# Mutating a minibinder against a mycobacterial SCP2 domain

The starting design was a helical minibinder of 68 residues, modelled against an SCP2 domain-containing protein from Mycobacteriaceae. All structures and binding effects described here were computed, and none was measured.

Target: MTTIDDLMRRAAKMIAEDPEQARKFGGIYKFALDGEGGRTFIVDFTDDPRVTDGDGKAQCTISMTASDFIDVVEGRAGPRSLFFKGRLSISGDWRLAMRMRKLNKVMGGGHD

Starting design: DEEAEQAREALETLLRRASGKNPPASLSPQEQRKLEAFFDYLDNGDPDELLELFGPAAAEVFEAYRDD

Predicted starting complex, target first:
């Protein structure tokens, strides 16, 4: 069963394999995940791209349950649908939020 | 030019109202329709309802959200 730890490791691996691509993507994202297995982490796509456990500075914050996040990354749920149901919240830079939709395919390994 | 700025300001106001813990269902029906038209444009590239709701400059201005 996929965990938030698994997804964080996957993102860190993607960054390590191509940090230049991560820097081109840009932006600092916070994922504030609650519920069972939930945690907060930062994905920084700026000068020193990395994944950091815990709270921190971000330009775009995406909030939802850990379960819904895993469902989105694995292609079982659509982020637009969750948003209109009030299960996914966006704060900060909406351009970054919309860009994250495209990144979902890359970091999630093609669960569409 | 002025139509473009009005469309940009209208979108930014709408997105700010849809941000944070406020569920989109708490928006007025007109606000929900505008937000759905924005997402439809991003998903499908069809600007018809977007232009109707935000004005003729909307597609050009909102392209930044579509292509990155």
């Amino acid at each position: 069963m996929t965990t938030i730890d698994d997804l964080m490791r996957r993102a860190a691996k993607m960054i390590a394999e191509d940090p230049e691509q991560a820097r081109k993507f840009g932006g600092i994202y916070k994922f504030a995940l609650d519920g069972e297995g939930g945690r907060t982490f930062i994905v920084d796509f700026t000068d020193d791209p990395r994944v950091t456990d815990g709270d921190g500075k971000a330009q775009c914050t995406i909030s939802m349950t850990a379960s819904d996040f895993i469902d989105v990354v694995e292609g079982r749920a659509g982020p637009r649908s969750l948003f209109f149901k009030g299960r996914l919240s966006i704060s900060g830079d909406w351009r970054l939020a919309m860009r994250m939709r495209k990144l979902n395919k890359v970091m999630g390994g093609g669960h569409d | 030019d002025e139509e473009a700025e009005q469309a940009r300001e209208a979108l930014e106001t709408l997105l700010r109202r849809a941000s944070g813990k406020n569920p989109p269902a708490s928006l007025s029906p007109q606000e929900q329709r505008k937000l759905e038209a924005f997402f439809d444009y991003l998903d499908n590239g069809d600007p018809d309802e977007l232009l109707e709701l935000f004005g003729p400059a909307a597609a050009e201005v909102f392209e930044a959200y579509r292509d990155d």

Residues numbered up to 68 below belong to the binder, and those from 80 upward to the target. The binder's second helix laid Leu35, Phe39 and Leu42 across a hydrophobic surface formed by target Phe83, Phe84, Trp94 and Met98. Beside them, Asp40 and Asp43 formed salt bridges with Arg80, and Asp43 also paired with Arg101. Leu15, Ser19 and Tyr65 gathered around Trp94, while the backbone of Gly20 hydrogen-bonded to the target strand running from Ser89 to Ser91. At the binder's tail, Asp68 paired with Arg99.

## Around target Trp94 and the binder's periphery

The first design changed glutamine 30 to glutamate, and predicted affinity held steady. Neither side chain made a lasting target contact from this part of helix 2. The starting sequence remained the working design, the best so far and the basis for each comparison, replaced only when a mutant improved on it.

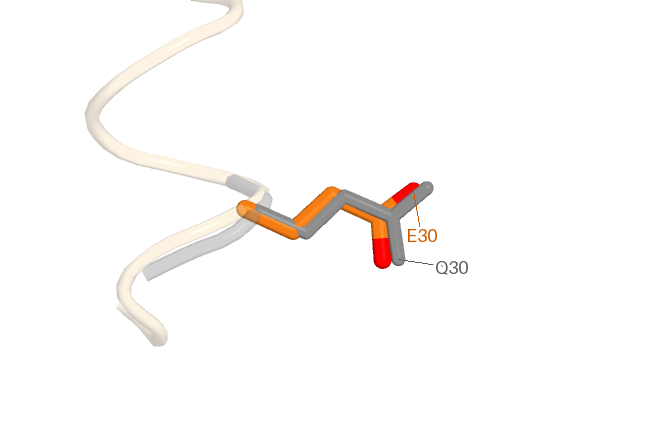
Glutamine 30 to glutamate, with the old side chain gray and the new one orange; target residues, blue in other close-ups, are too distant to appear. Dashes in these pictures mark polar contacts in a single prediction; a bond that most other predictions lack is treated as absent in the text.

Mutating leucine 15 to phenylalanine was predicted to be tolerated. The ring rested against Trp94 as leucine had. Binder Phe38 gained contact with Met98 while Tyr65 lost Trp94, possibly an even trade, and the mutation was not kept.

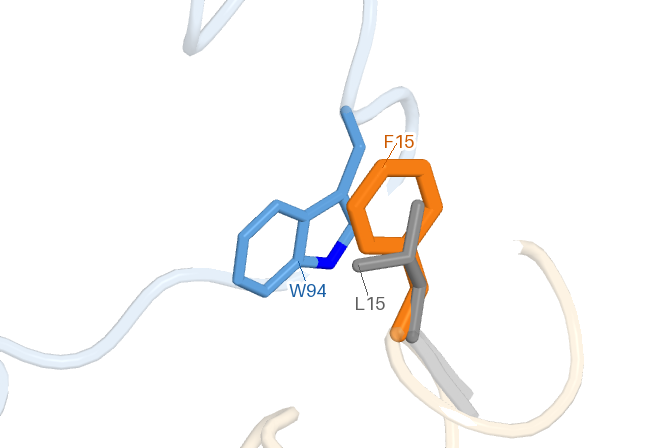
Leucine 15 to phenylalanine, beside target Trp94.

With leucine 15 to tyrosine and leucine 35 to phenylalanine together, predicted affinity fell sharply. Leu15 had touched Trp94, and Leu35 had touched Phe83 and Phe84, but the mutant could not be placed reliably on the target. The larger rings may have crowded the interface, although neither could be blamed individually.

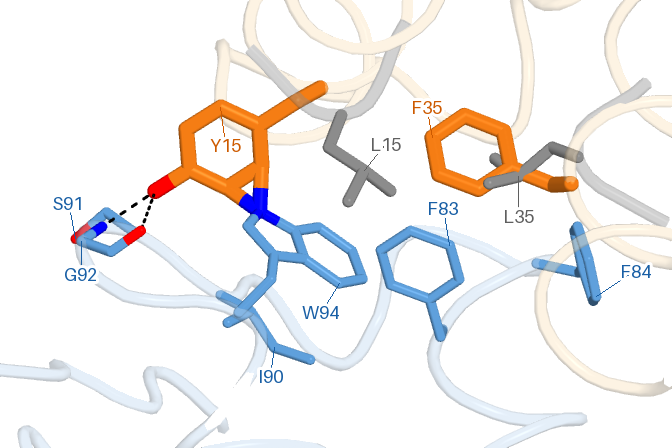
Leucine 15 to tyrosine and leucine 35 to phenylalanine, with target Phe83, Phe84, Ile90 and Trp94.

Changing serine 19 to alanine lowered predicted affinity. This loop residue still touched Trp94, but without a hydroxyl it lost its hydrogen bond. Phe39 and Tyr65 also lost Trp94, and Leu35 lost Phe83, suggesting that a polar attachment here helped seat the surrounding residues.

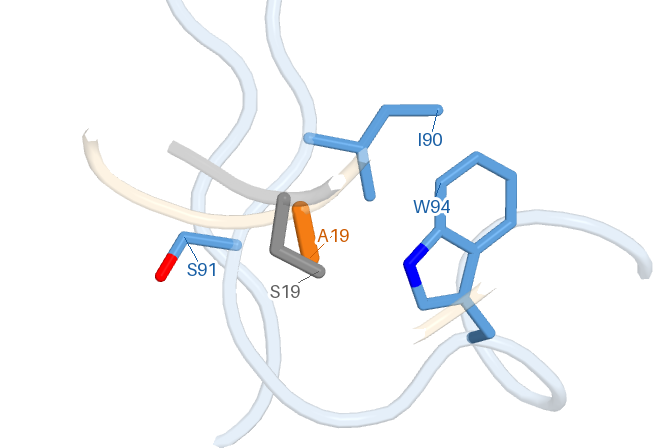
Serine 19 to alanine, near target Ile90, Ser91 and Trp94.

Alanine 4 to glutamate, combined with valine 61 to alanine, left predicted affinity essentially unchanged. These positions, in helices 1 and 4, had no persistent contact with the target before or after. Neither mutation was retained.

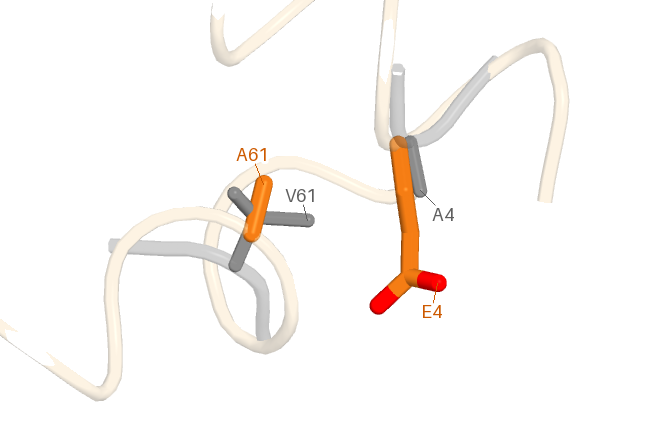
Alanine 4 to glutamate and valine 61 to alanine, with no target residue near enough to draw.

## The binder's loop and tail

Serine 19 to asparagine was predicted to be tolerated. In place of serine's bond to Trp94, the amide hydrogen-bonded to the Ile90 backbone and lay against Phe83, Ser89 and Trp94. Binder Glu12 and Leu15 gained packing, but Gly20 lost its bond to Ile90, and Pro24 left Phe83 and Phe84. Gains and losses apparently balanced, and serine stayed.

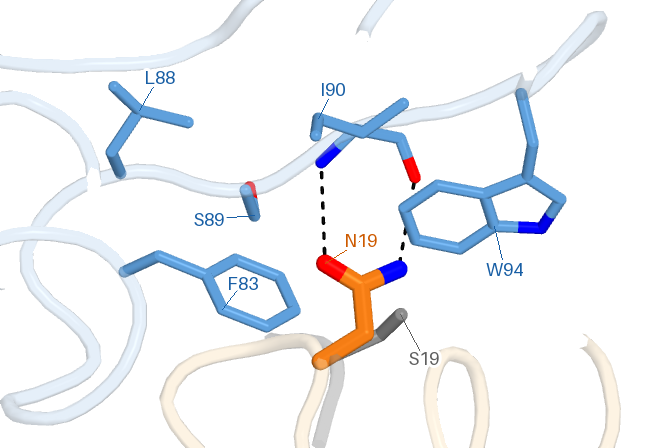
Serine 19 to asparagine, with the old binder superimposed on the new pose, near target Phe83, Ser89, Ile90 and Trp94.

The next design paired glycine 20 to asparagine with aspartate 68 to leucine, and its predicted affinity was lower. Position 20 lost its backbone bonds to the target strand, although Ser19 picked up one to Ile90. Leu68 packed against Arg95, giving up the salt bridge to Arg99. Glycine permits backbone shapes that other residues resist, which may have mattered, but either mutation could have caused the decline.

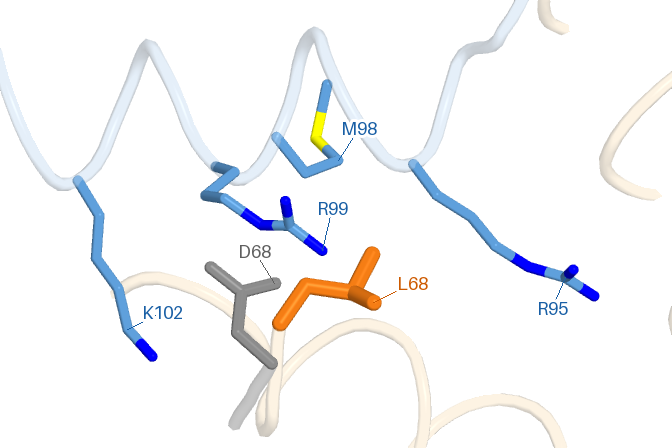
Aspartate 68 to leucine, with target Arg95, Met98, Arg99 and Lys102.

Proline 24 to tyrosine, together with arginine 66 to tryptophan, was predicted to be damaging. Tyr24 kept contact with Phe84 but ceded Phe83 to binder Pro23. Trp66 leaned on Lys102, replacing a backbone hydrogen bond, and Tyr65 lost Trp94. A looser loop or a shifted helix 4 could each have contributed.

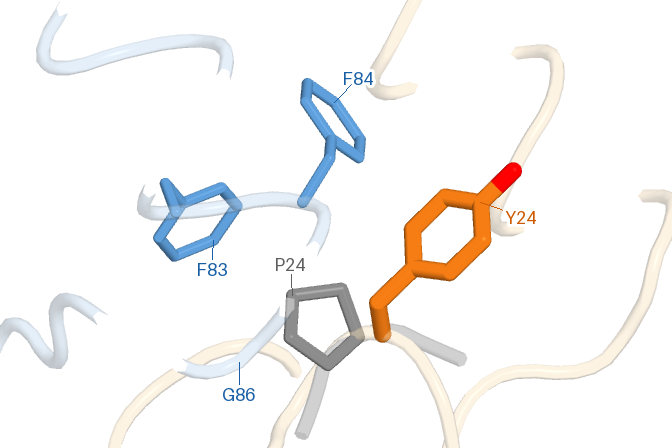
Proline 24 to tyrosine, near target Phe83, Phe84 and Gly86.

## The target's hydrophobic surface

After mutation of leucine 15 to asparagine and lysine 21 to glutamine, predicted affinity was far lower. No dependable bound arrangement emerged. Leu15 had packed against Trp94 whereas Lys21 had no stable target partner, making position 15 the likelier, though unproven, cause.

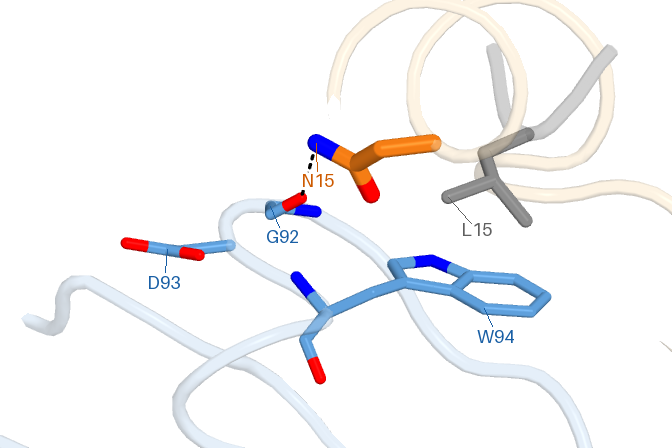
Leucine 15 to asparagine, with target Gly92, Asp93 and Trp94.

Phenylalanine 39 to lysine was predicted to be severely damaging, and the binder's placement became uncertain. The original ring had nestled among Arg80, Phe83, Phe84, Trp94 and Met98. Lysine probably filled that space poorly while bringing a positive charge into largely nonpolar surroundings next to an arginine.

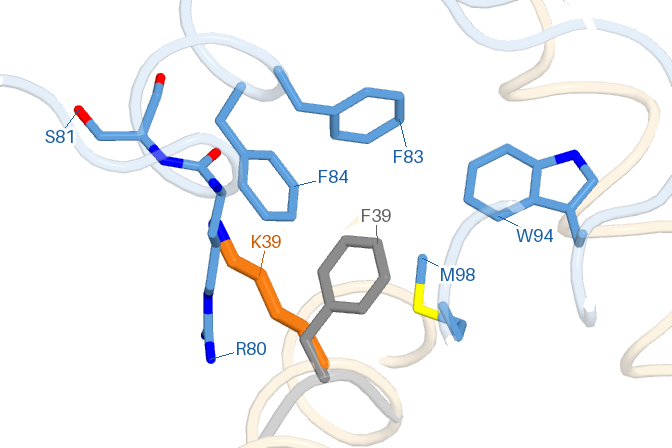
Phenylalanine 39 to lysine, overlaid on the earlier design's pose, among target Arg80, Phe83, Phe84, Trp94 and Met98.

Changing leucine 15 to glutamine raised predicted affinity, and this became the working design. Glutamine packed against Trp94 as leucine had, while Phe39 lost its contact with that ring, so the contacts did not explain the gain. Glutamine reaches one methylene farther than asparagine, but the earlier asparagine design carried a second mutation, preventing a clean comparison.

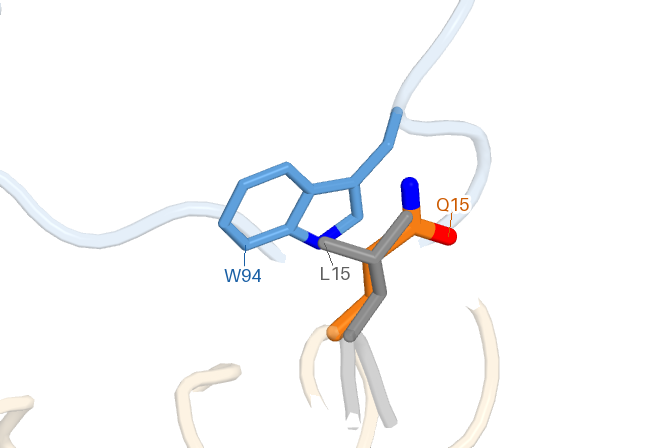
Leucine 15 to glutamine, beside target Trp94.

Adding leucine 42 to methionine and tyrosine 65 to leucine made predicted affinity fall. Met42 only grazed Met98, where leucine had packed. Tyr65 had reached Trp94, Arg95 and Met98 in the working design, whereas Leu65 kept only Arg95. A salt bridge from Asp68 to Lys102 also disappeared. Thinner packing at either mutated site was a plausible cause, despite a new contact between Leu35 and Trp94.

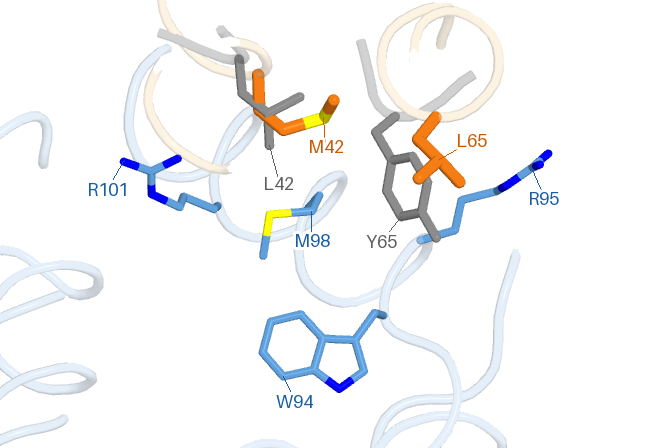
Tyrosine 65 to leucine and leucine 42 to methionine, with target Trp94, Arg95, Met98 and Arg101.

## Helix 2 beside target Arg80

With aspartate 40 to glutamine, predicted affinity dropped. The salt bridge to Arg80 gave way to a glancing contact. Since no other contacts changed, the lost charge pairing was the most likely explanation.

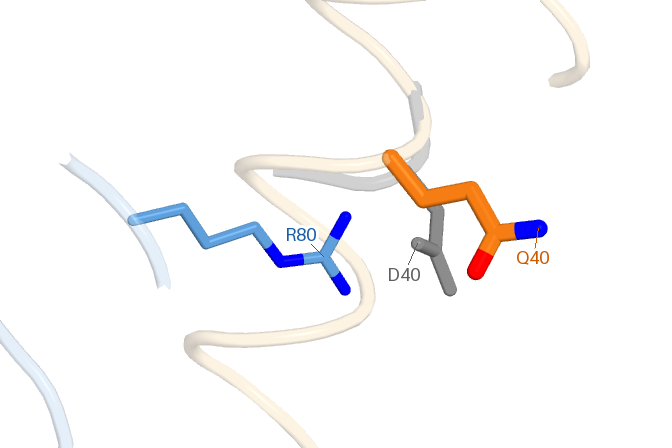
Aspartate 40 to glutamine, facing target Arg80.

Glutamate 36 to histidine, alongside alanine 57 to glycine, was predicted to be advantageous, and both joined Gln15 in the working design. Glu36 had formed a salt bridge with Arg80 and touched Phe84. Histidine preserved the packing and hydrogen-bonded to Arg80 through both backbone and side chain, while Asp68 lost its pairing with Lys102. Position 57 made no steady target contact in either form, but an indirect contribution from glycine could not be excluded.

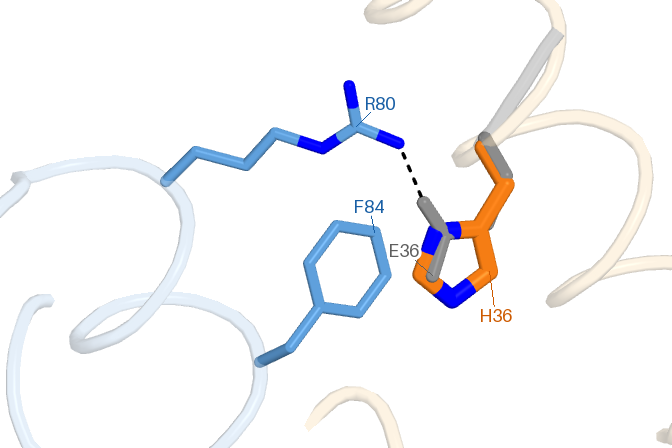
Glutamate 36 to histidine, with target Arg80 and Phe84.

Mutating phenylalanine 39 to glutamine cut predicted affinity steeply. Glutamine still touched Arg80, Phe84 and Met98, and hydrogen-bonded to Arg101, but both it and Leu35 lost Phe83. Together with the lysine result, this suggested that a flexible polar chain could not replace the broad nonpolar ring.

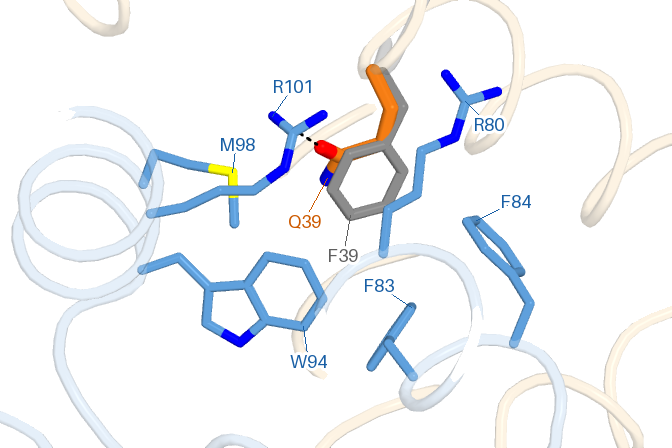
Phenylalanine 39 to glutamine, among target Arg80, Phe83, Phe84, Trp94, Met98 and Arg101.

## Target Met98 and the flanking contacts

Serine 19 to asparagine, now with leucine 42 to methionine, gave lower predicted affinity. Asn19 bonded to the backbone of Ser91, replacing serine's bond to Trp94. Met42 maintained contact with Met98, but Phe39 lost Arg101. Asparagine alone had been tolerated, casting suspicion on methionine, although both the background sequence and asparagine's contacts differed this time.

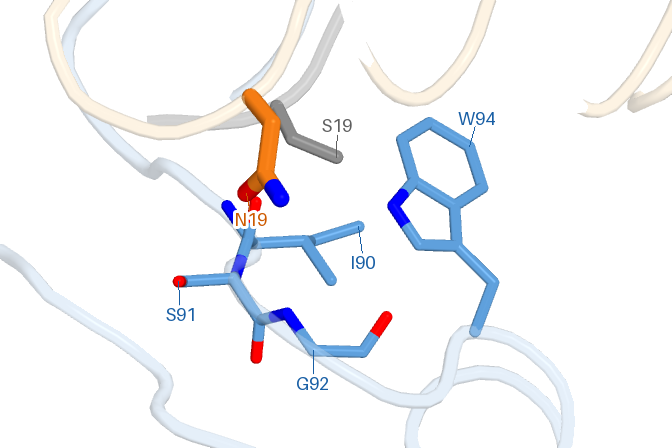
Serine 19 to asparagine, near target Ile90, Ser91, Gly92 and Trp94.

When leucine 42 to valine was combined with aspartate 68 to glutamine, predicted affinity rose, and both were kept. The smaller valine still reached Met98. Gln68 exchanged the salt bridge to Arg99 for a hydrogen bond and packing against the same residue. The working design's links from Asp43 to Lys105 and from Arg66 to Lys102 were lost. A better fit at either mutated position may have outweighed those losses.

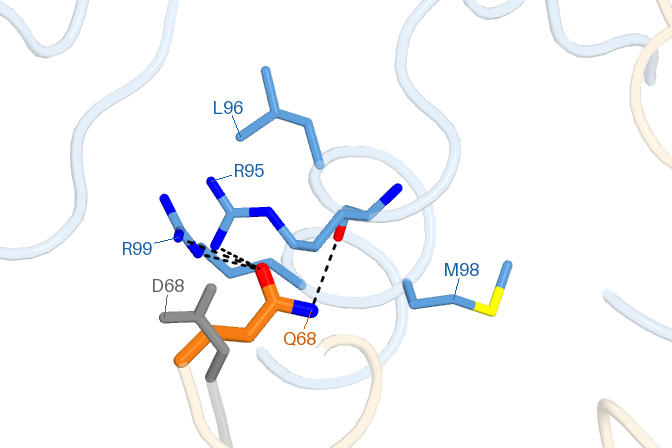
Aspartate 68 to glutamine, with target Arg95, Leu96, Met98 and Arg99.

## The whole interface

This design was the best overall, with a confidently modelled interface and far higher predicted affinity than the start. It carried Gln15, His36, Val42, Gly57 and Gln68.

Final design: DEEAEQAREALETLQRRASGKNPPASLSPQEQRKLHAFFDYVDNGDPDELLELFGPGAAEVFEAYRDQ

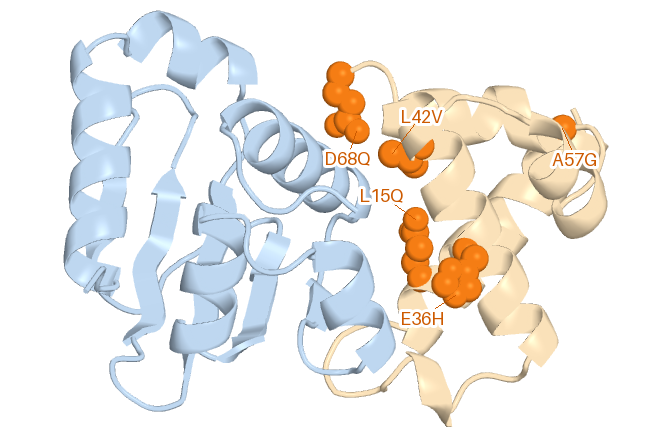
The final complex, with the target pale blue, the binder pale orange and side chains that differ from the start as orange spheres.

The predictions favored a hydrophobic center built on binder Phe39, supported by Pro24 and Leu35 against target Phe83 and Phe84, and by Tyr65 against Trp94 and Arg95. Leucine or valine suited position 42 beside Met98, whereas methionine appeared only in paired mutations that lowered predicted affinity. Against Trp94, position 15 accepted leucine or phenylalanine and did best with glutamine.

Around that center, the predictions favored a hydrogen-bonding side chain at 19, glycine at 20 along the target strand, and an acid at 40 facing Arg80, with the untested Asp43 also pairing with target arginines. Histidine at 36 and glutamine at 68 suited the arginine-rich rim, though each was tested only with a partner mutation. The clearest things to avoid were a polar or charged residue at 39, loss of the charge at 40, and loss of hydrogen bonding at 19, along with the combinations of Tyr15 with Phe35 and Asn15 with Gln21.